# Reading a nanobody interface, substitution by substitution

The target, a DUF4142 domain-containing protein from Deinococcus: MKKVLALGLLLATASASAAGLTGTDTAFLAKAVRGNNFEIEAAKLALKMSRSEFNRTYARQMIADHTMLGAQVKTAVMNAAPGMQLPTTVTYKQWDMLQALKASGRGFDNLYRRQMISSHRETYNLFNAYSHSQNANRGLQQVIVAAKPKVHMHWNHAFNLAQ

The starting binder, a nanobody (VHH) of 122 residues: EVQLVESGGGLVQPGGSLRLSCAASGFGFSDPYMAWYRQAPGKGRELVAGIVSSRITVYADSVKGRFTISRDNAKNTLYLQMNSLRPEDTAVYYCAAVPGDDYGADPNKKYWGQGTLVTVSS

Predicted starting complex, target first:
């Protein structure tokens, strides 16, 4: 039985496999999963700190949609590369963005809006590029193609967030 | 080859000001996350300020209101304006960069400069 070795602490170049995930897939997952984690964590902060019921409603939707997306991505990865571990954290940039939200005080909603616009733009662009990749796992790619319209909607709705 | 070169450190009295610069070269990616870190003797390296964009910045609580991070993308240069300096600000200051949204790049690969010393003393 061939093992697909994925170590969270050793984010080595995942071995490409014709039966599993490619290097294109693993590079995508490293960014996409951390972006998804960031959206959920930022939204949790919005539930605690936002002074706008409209923004808290957006945040609840972010938690619901990105939790579902995370589960769908996990299922596709499990089917292609059983035992592979996905990131449970965020990037250094995203972590600093979360600290800025925590420290924002009365400026929370303005900053949350800016971060949601920037983050969803990045996620949409990442999903769009991956959707057209020729060397991608088809199961995972199908999940991302299906999710892309909702990410676009999240991006568009972010412009309506209260400041 | 990515290179980050800090300058502008020196000896300054409490209450004084310094402006640090970090000249960046060799980036094959656009819009990197950039930050200043510092390391005081006997302590670990800590975040001072980070910049995602002109409208998204991060500051450590200890420097908020006194330090300002900025970036000139045309010159690939990161700045840290340090005002109202205190003895506790004495440290080696490091410039760091993380690749931006380049597809395929490791999102946590961090590049470091060699550092510039800031000493705040009477």
């Amino acid at each position: 039985m061939k093992k697909v070795l994925a170590l969270g602490l050793l984010l080595a170049t995942a071995s490409a496999s014709a039966a599993g995930l490619t290097g294109t897939d693993t590079a995508f997952l490293a960014k996409a999963v951390r972006g998804n984690n960031f959206e959920i964590e930022a939204a949790k902060l919005a539930l605690k700190m936002s002074r706008s019921e409209f923004n808290r409603t957006y945040a609840r939707q972010m938690i619901a949609d990105h939790t579902m997306l995370g589960a769908q991505v996990k299922t596709a990865v499990m089917n292609a590369a059983p035992g592979m571990q996905l990131p449970t954290t965020v990037t250094y940039k995203q972590w600093d963005m979360l600290q800025a939200l925590k420290a924002s005080g009365r400026g929370f909603d303005n900053l949350y809006r800016r971060q949601m616009i920037s983050s969803h733009r990045e996620t949409y662009n990442l999903f769009n590029a991956y959707s057209h990749s020729q060397n991608a796992n088809r199961g995972l790619q199908q999940v991302i193609v299906a999710a892309k319209p909702k990410v676009h909607m999240h991006w568009n709705h972010a412009f309506n967030l209260a400041q | 080859e990515v290179q980050l070169v800090e300058s502008g450190g020196g000896l300054v009295q409490p209450g004084g000001s310094l402006r640090l610069s970090c000249a960046a070269s060799g980036f094959g990616f656009s819009d990197p996350y950039m930050a200043w870190y510092r390391q005081a003797p006997g302590k670990g390296r800590e975040l001072v300020a980070g910049i995602v964009s002109s409208r998204i910045t991060v500051y450590a609580d200890s420097v908020k209101g006194r330090f300002t991070i900025s970036r000139d993308n045309a010159k690939n240069t990161l700045y840290l304006q340090m005002n109202s300096l205190r003895p506790e600000d004495t440290a080696v200051y490091y410039c760091a960069a993380v690749p931006g949204d380049d597809y395929g790049a490791d999102p946590n690969k961090k590049y470091w400069g060699q550092g510039t010393l800031v000493t705040v003393s009477s």

The site is mostly helical. The binder's CDR1 and CDR2 loops meet target Lys93, Asp96, Met97 and Ala100, along with Arg114 and Gln115. CDR3 covers target residues from Thr24 to Lys31 and reaches Thr91, Tyr92 and Leu126. Numbering is sequential along each chain and follows no antibody scheme.

Every structure and binding outcome here is a prediction from a modelled interface, not a measurement. Each mutant is made from, and compared with, the best design so far, called the working design.

## The CDR1 and CDR2 contacts and the middle of CDR3

We begin with Y33R+I56F. Binder Tyr33 rests against target Lys93 and Asp96 and hydrogen-bonds to the aspartate, while binder Ile56 lies against target Arg114 and Gln115. The status of this pair is diminished predicted affinity, so the starting design stays. The mutant has no reliable pose. Losing the tyrosine's contacts or crowding position 56 could each be responsible.

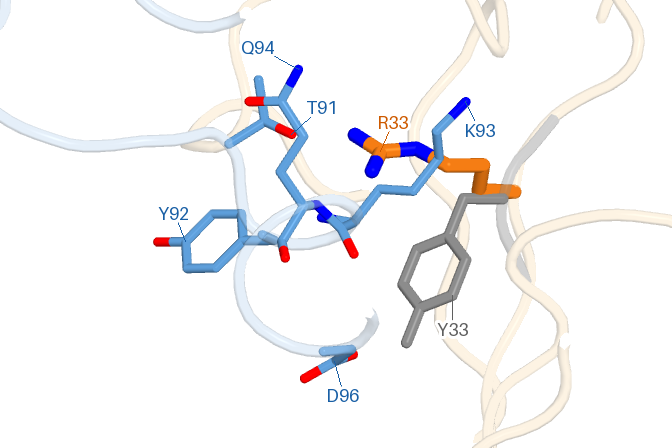
Y33R laid onto the earlier pose, with the old side chain in gray, the new one in orange, and target Thr91, Tyr92, Lys93, Gln94 and Asp96 in blue. Here and below, any dashes link polar atoms that lie close in one sampled model; the text counts only contacts that most of the models share.

Let's talk about I56V+G104Y. It shortens binder Ile56, beside target Arg114 and Gln115, and adds a ring at binder Gly104, which only grazes target Ala27 and Lys31. The pair is predicted to help binding and becomes the working design. Binder Val56 keeps only the Arg114 contact, while binder Tyr104 hydrogen-bonds to target Thr24 and leans on Ala27. Elsewhere, binder Tyr103 reaches target Ala27, and target Asp96 gains a hydrogen bond from binder Tyr37 while losing touch with binder Val58. The new tyrosine plausibly covers surface that glycine leaves bare, though neither substitution is tested alone.

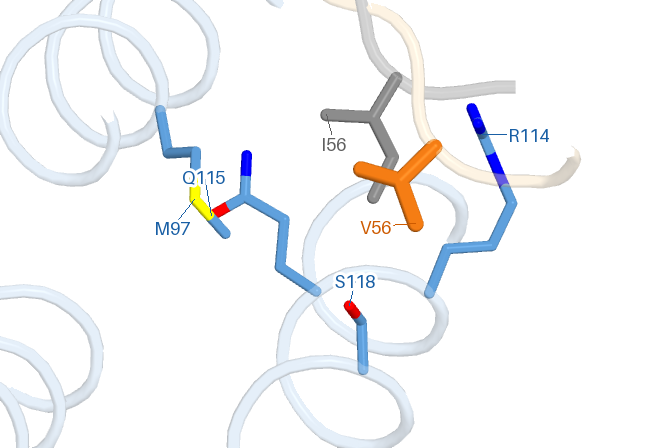
I56V beside target Met97, Arg114, Gln115 and Ser118.

## Around target Tyr92 and the flanking loops

G28T+K110R changes binder Gly28, which has no lasting contact with the target, and binder Lys110, which lies against target Tyr92. Predicted binding by this mutant trails far behind that of the working design. It cannot be placed with confidence, so no contacts explain the drop.

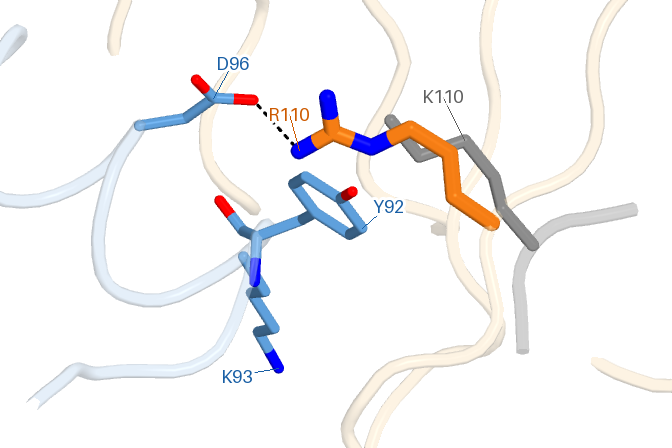
K110R with target Tyr92, Lys93 and Asp96.

V98Y enlarges binder Val98, a CDR3 residue that just brushes target Tyr92. Looking at V98Y, the computed verdict is strongly unfavorable. No dependable pose emerges, but a bulky ring at the base of CDR3 may disturb the way the loop sits.

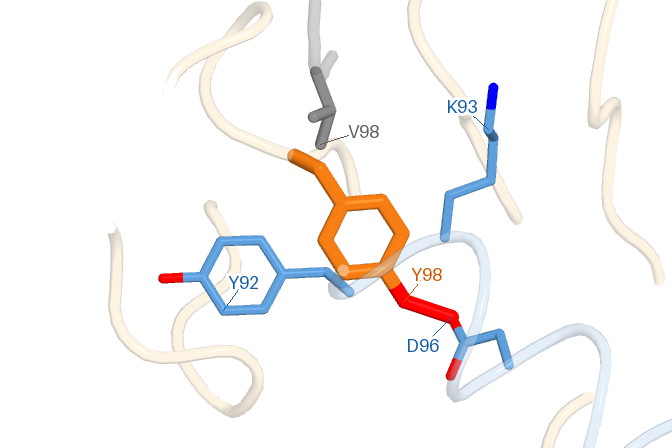
V98Y near target Tyr92, Lys93 and Asp96.

K110R by itself keeps the binder's positive charge beside target Tyr92 but gives it a broader, flatter end group. Following K110R, the complex is predicted to be much less stable. Its geometry is uncertain, leaving the cost of so conservative a substitution unexplained.

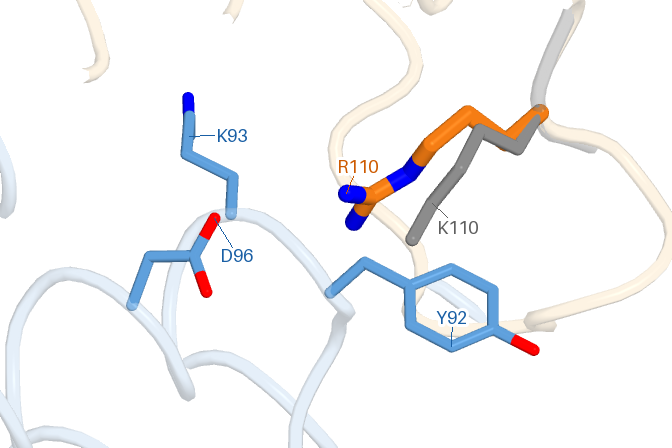
K110R laid onto the earlier pose, with target Tyr92, Lys93 and Asp96.

G28T by itself adds a branched side chain at a CDR1 position with no steady target partner. Its status is sharply diminished predicted affinity, again without a trustworthy pose. Glycine allows backbone shapes that threonine resists, but nothing here shows that this is the cause.

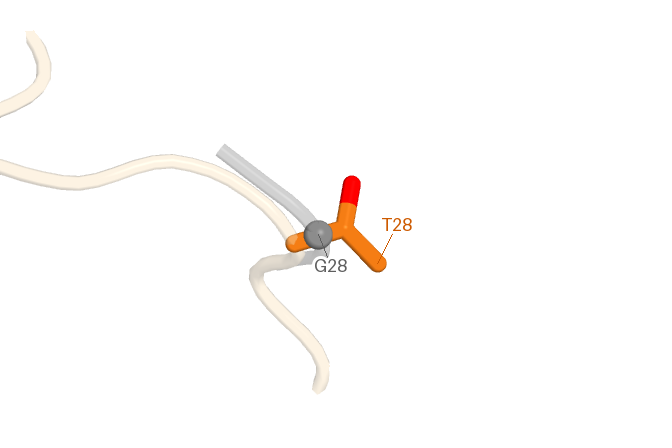
G28T, with no target residue close enough to be drawn.

Now consider G28T+V56I+K110R, which combines those substitutions with a return to isoleucine at binder position 56, where valine touches target Arg114. It is predicted to help binding, and all three are carried forward. Binder Ile56 reaches target Gln115 as well as Arg114, binder Arg110 lies against target Tyr92, and binder Thr28 has no steady partner. Binder Asn108 stops packing against target Tyr92.

This mutant differs from G28T+K110R only at position 56, so isoleucine matters in this background, perhaps because its extra carbon seats CDR2 better. Whether the other two substitutions contribute is unknown. The lesson is that substitutions that fare badly alone can still belong to a better combination.

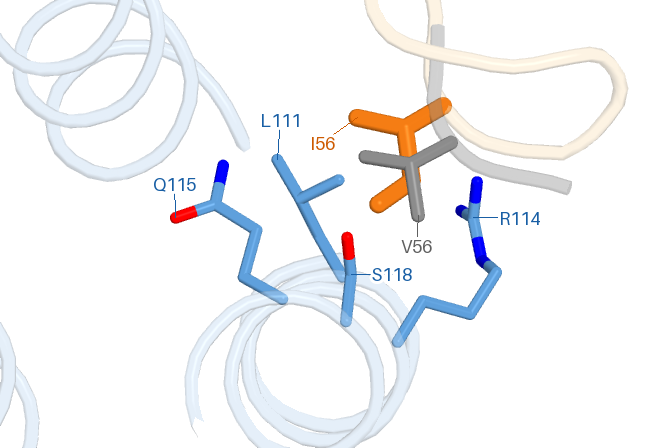
V56I among target Leu111, Arg114, Gln115 and Ser118.

## CDR2 and CDR3 against the helices

V52M+R110S lengthens binder Val52, which nestles against target Lys93 and Met97, and shortens binder Arg110, beside target Tyr92. Modelled binding falls far short of the working design's, and no convincing pose is found. Methionine may crowd a snug spot, or serine may be too short to reach the target's ring.

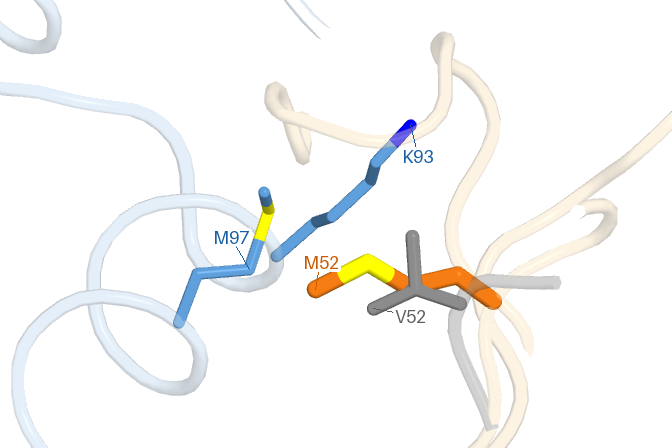
V52M laid onto the earlier pose, with target Lys93 and Met97.

V58L+Y103N alters binder Val58, which touches target Ala100, and binder Tyr103, which contacts target Thr24, Ala27, Phe28 and Leu126 and hydrogen-bonds to the Thr24 backbone. For this pair the predicted verdict is favorable, and it becomes the working design. Binder Leu58 spans target Asp96, Met97 and Ala100, whereas binder Asn103 merely skims target Lys31. Binder Tyr104 loses its hydrogen bond to target Thr24, and binder Arg55 comes near the like charge of target Arg121. The leucine's wider packing probably outweighs these losses, though this mutant alone cannot separate the effects.

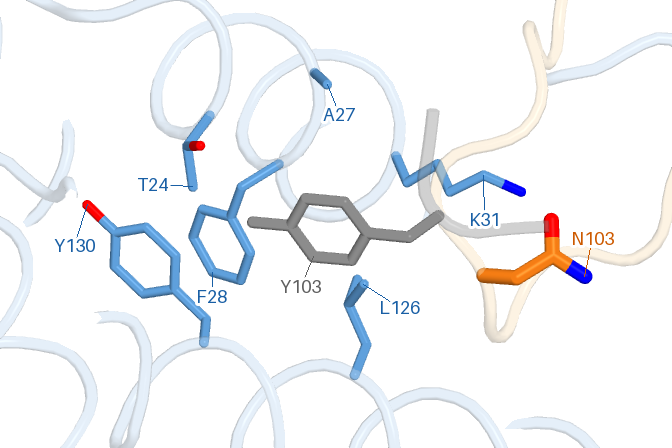
Y103N with target Thr24, Ala27, Phe28, Lys31, Leu126 and Tyr130.

I56Q puts a polar amide where binder Ile56 rests on target Arg114. Following I56Q, the modelled complex is far less stable. The binder adopts a different pose, in which its Gln56 hardly reaches target Lys93. This suggests that the original pose relies on a nonpolar side chain against the arginine's hydrocarbon stem.

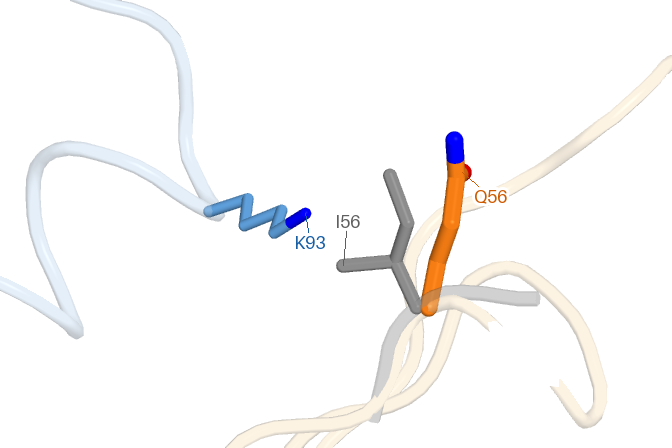
I56Q near target Lys93, with the old binder laid onto the new pose.

G100R places a long, charged side chain at binder Gly100, a CDR3 residue without a persistent target contact. Its status is greatly diminished predicted affinity. No pose is reliable, but the loop may need glycine's flexibility, or arginine may be repelled by target Lys31.

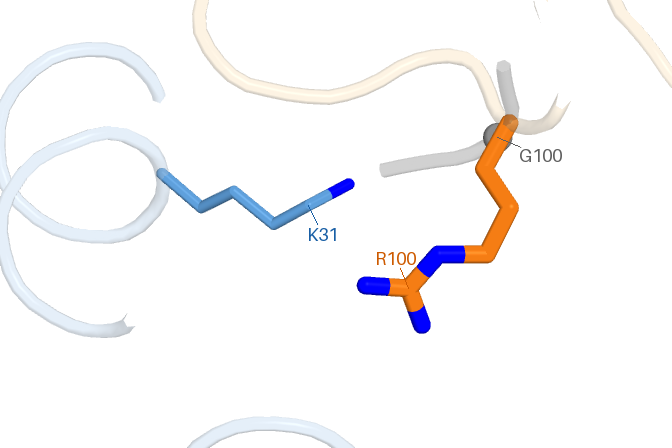
G100R laid onto the earlier pose, with target Lys31.

Let's turn to L58D, which introduces a carboxylate where binder Leu58 meets target Asp96, Met97 and Ala100. It is predicted to hurt binding badly, and the model settles on no clear pose. Aspartate probably gives up nonpolar packing while bringing a negative charge close to target Asp96.

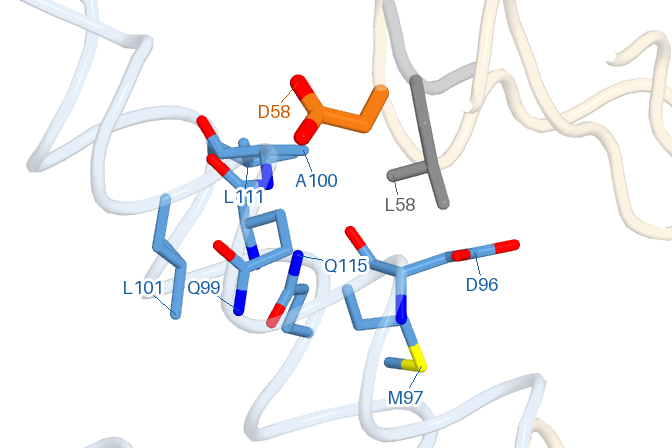
L58D laid onto the earlier pose, with target residues including Asp96, Met97, Ala100 and Leu111.

N103Y returns tyrosine to binder position 103, where asparagine only skims target Lys31. Predicted binding surpasses that of the working design, and the substitution is kept. Binder Tyr103 again covers target Thr24, Ala27, Phe28 and Leu126. It hydrogen-bonds to the Thr24 backbone and, through its own backbone, to target Lys31. Binder Tyr104 regains its bond to target Thr24, and binder Arg55 is no longer close to target Arg121.

A ring seems to suit this largely nonpolar patch better than a small amide. Only V58L now separates the working design from the one that preceded V58L+Y103N, so leucine earns the credit for that earlier gain.

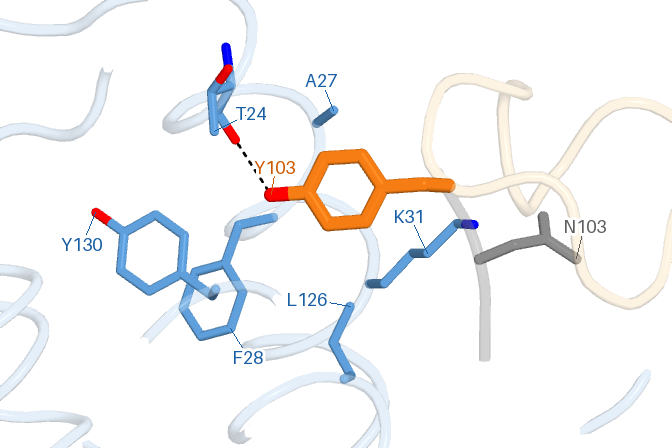
N103Y with target Thr24, Ala27, Phe28, Lys31, Leu126 and Tyr130.

## The far end of CDR3 and the CDR2 strand

I56R+P107R+N108W changes both loops. Binder Ile56 touches target Arg114, binder Pro107 sits on target Ala30 and Lys31, and binder Asn108 contacts target Thr91 and Tyr92, hydrogen-bonding to the latter's backbone. Looking at this trio, the computed verdict is strongly unfavorable, with no credible pose. The new arginines would face positive target residues and tryptophan could disrupt the backbone bond, but the blame cannot be divided.

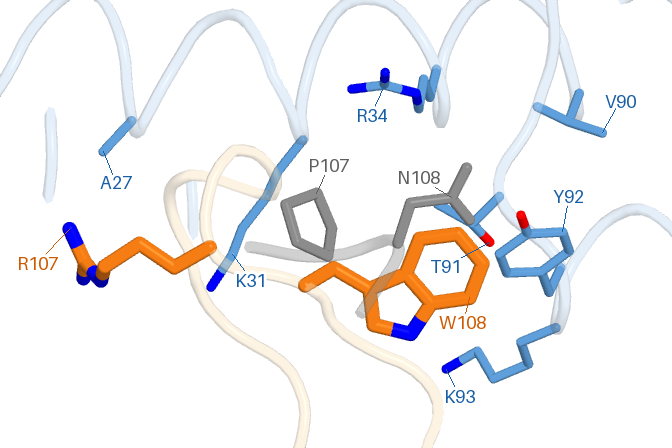
N108W and P107R laid onto the earlier pose, with target residues including Lys31, Arg34, Thr91 and Tyr92.

I56E+P107L puts an acid at binder Ile56, next to target Arg114, and replaces the rigid binder Pro107, over target Ala30 and Lys31. Following these substitutions, the complex is expected to be much less stable. The pose changes: binder Glu56 packs and forms a salt bridge with target Lys93 but lies near the like charge of target Glu122, and binder Leu107 only grazes target Arg34. Lost nonpolar fit at either position may be responsible. A charge placed beside an opposite one does not necessarily pair with it.

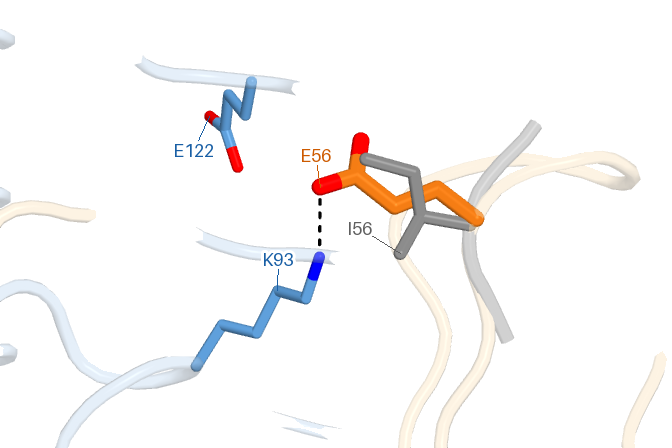
I56E with target Lys93 and Glu122, the old binder laid onto the new pose.

Y59L removes the ring of binder Tyr59, which lightly touches target Ala100 and Ala103. Its status is diminished predicted affinity. Binder Leu59 makes no steady target contact, and binder Lys64 loses a hydrogen bond to the backbone of target Ser104. The tyrosine may help position this edge of the interface.

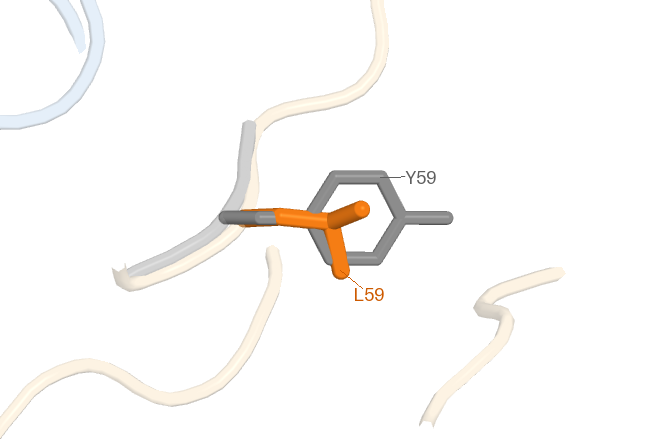
Y59L, with no target residue near enough to be drawn.

Let's talk about R55S+L58V+A105P. The backbone of binder Arg55 hydrogen-bonds to target Arg114, binder Leu58 covers target Asp96, Met97 and Ala100, and binder Ala105 brushes target Lys31. The combination is predicted to hurt binding severely, and its pose is unresolved. Valine probably surrenders leucine's extra reach and proline may strain CDR3, but none of the three is isolated here.

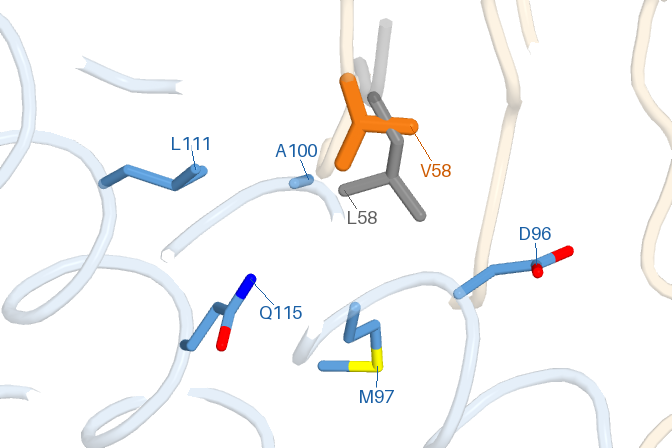
L58V with target Asp96, Met97, Ala100, Leu111 and Gln115.

## The whole interface

The best design of the series is the working design reached with N103Y: EVQLVESGGGLVQPGGSLRLSCAASGFTFSDPYMAWYRQAPGKGRELVAGIVSSRITLYADSVKGRFTISRDNAKNTLYLQMNSLRPEDTAVYYCAAVPGDDYYADPNKRYWGQGTLVTVSS

It differs from the start by G28T+V58L+G104Y+K110R. Its predicted binding is far better, and its interface is modelled with confidence.

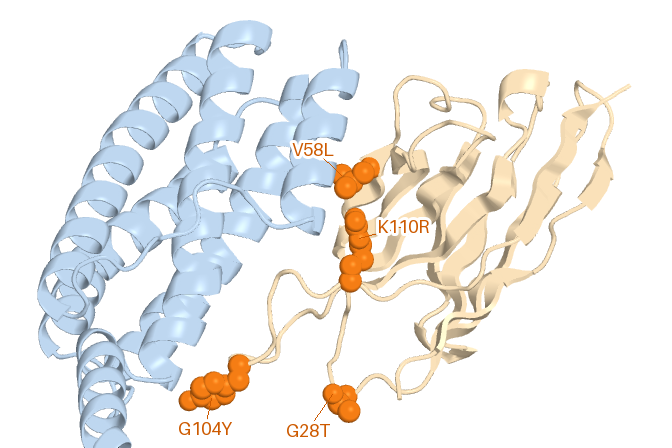
The final complex, with the target in pale blue, the binder in pale orange and the side chains that differ from the start as orange spheres.

Around target Lys93 to Ala100 and Arg114, the predictions favor aliphatic binder side chains of a particular size: Val52, Ile56 and Leu58. Beside them, binder Tyr33 and Tyr37 hydrogen-bond to target Asp96, which binder Leu47 also touches. At the edge, they favor keeping binder Tyr59, with binder Lys64 bonding to the target backbone.

In CDR3, the predictions favor tyrosine at 103 over target Thr24, Ala27, Phe28 and Leu126, accompanied in the best design by tyrosine at 104. Binder Pro107 fits against target Ala30 and Lys31, while target Tyr92 takes a backbone hydrogen bond from binder Asn108 and packing from a long side chain at 110.

The predictions argue against polar or charged residues at binder position 56, an acid at 58, and bulk at 98 or 100. They also favor judging positions 28 and 110 in context, since Thr28 and Arg110 are tolerated here only alongside Ile56.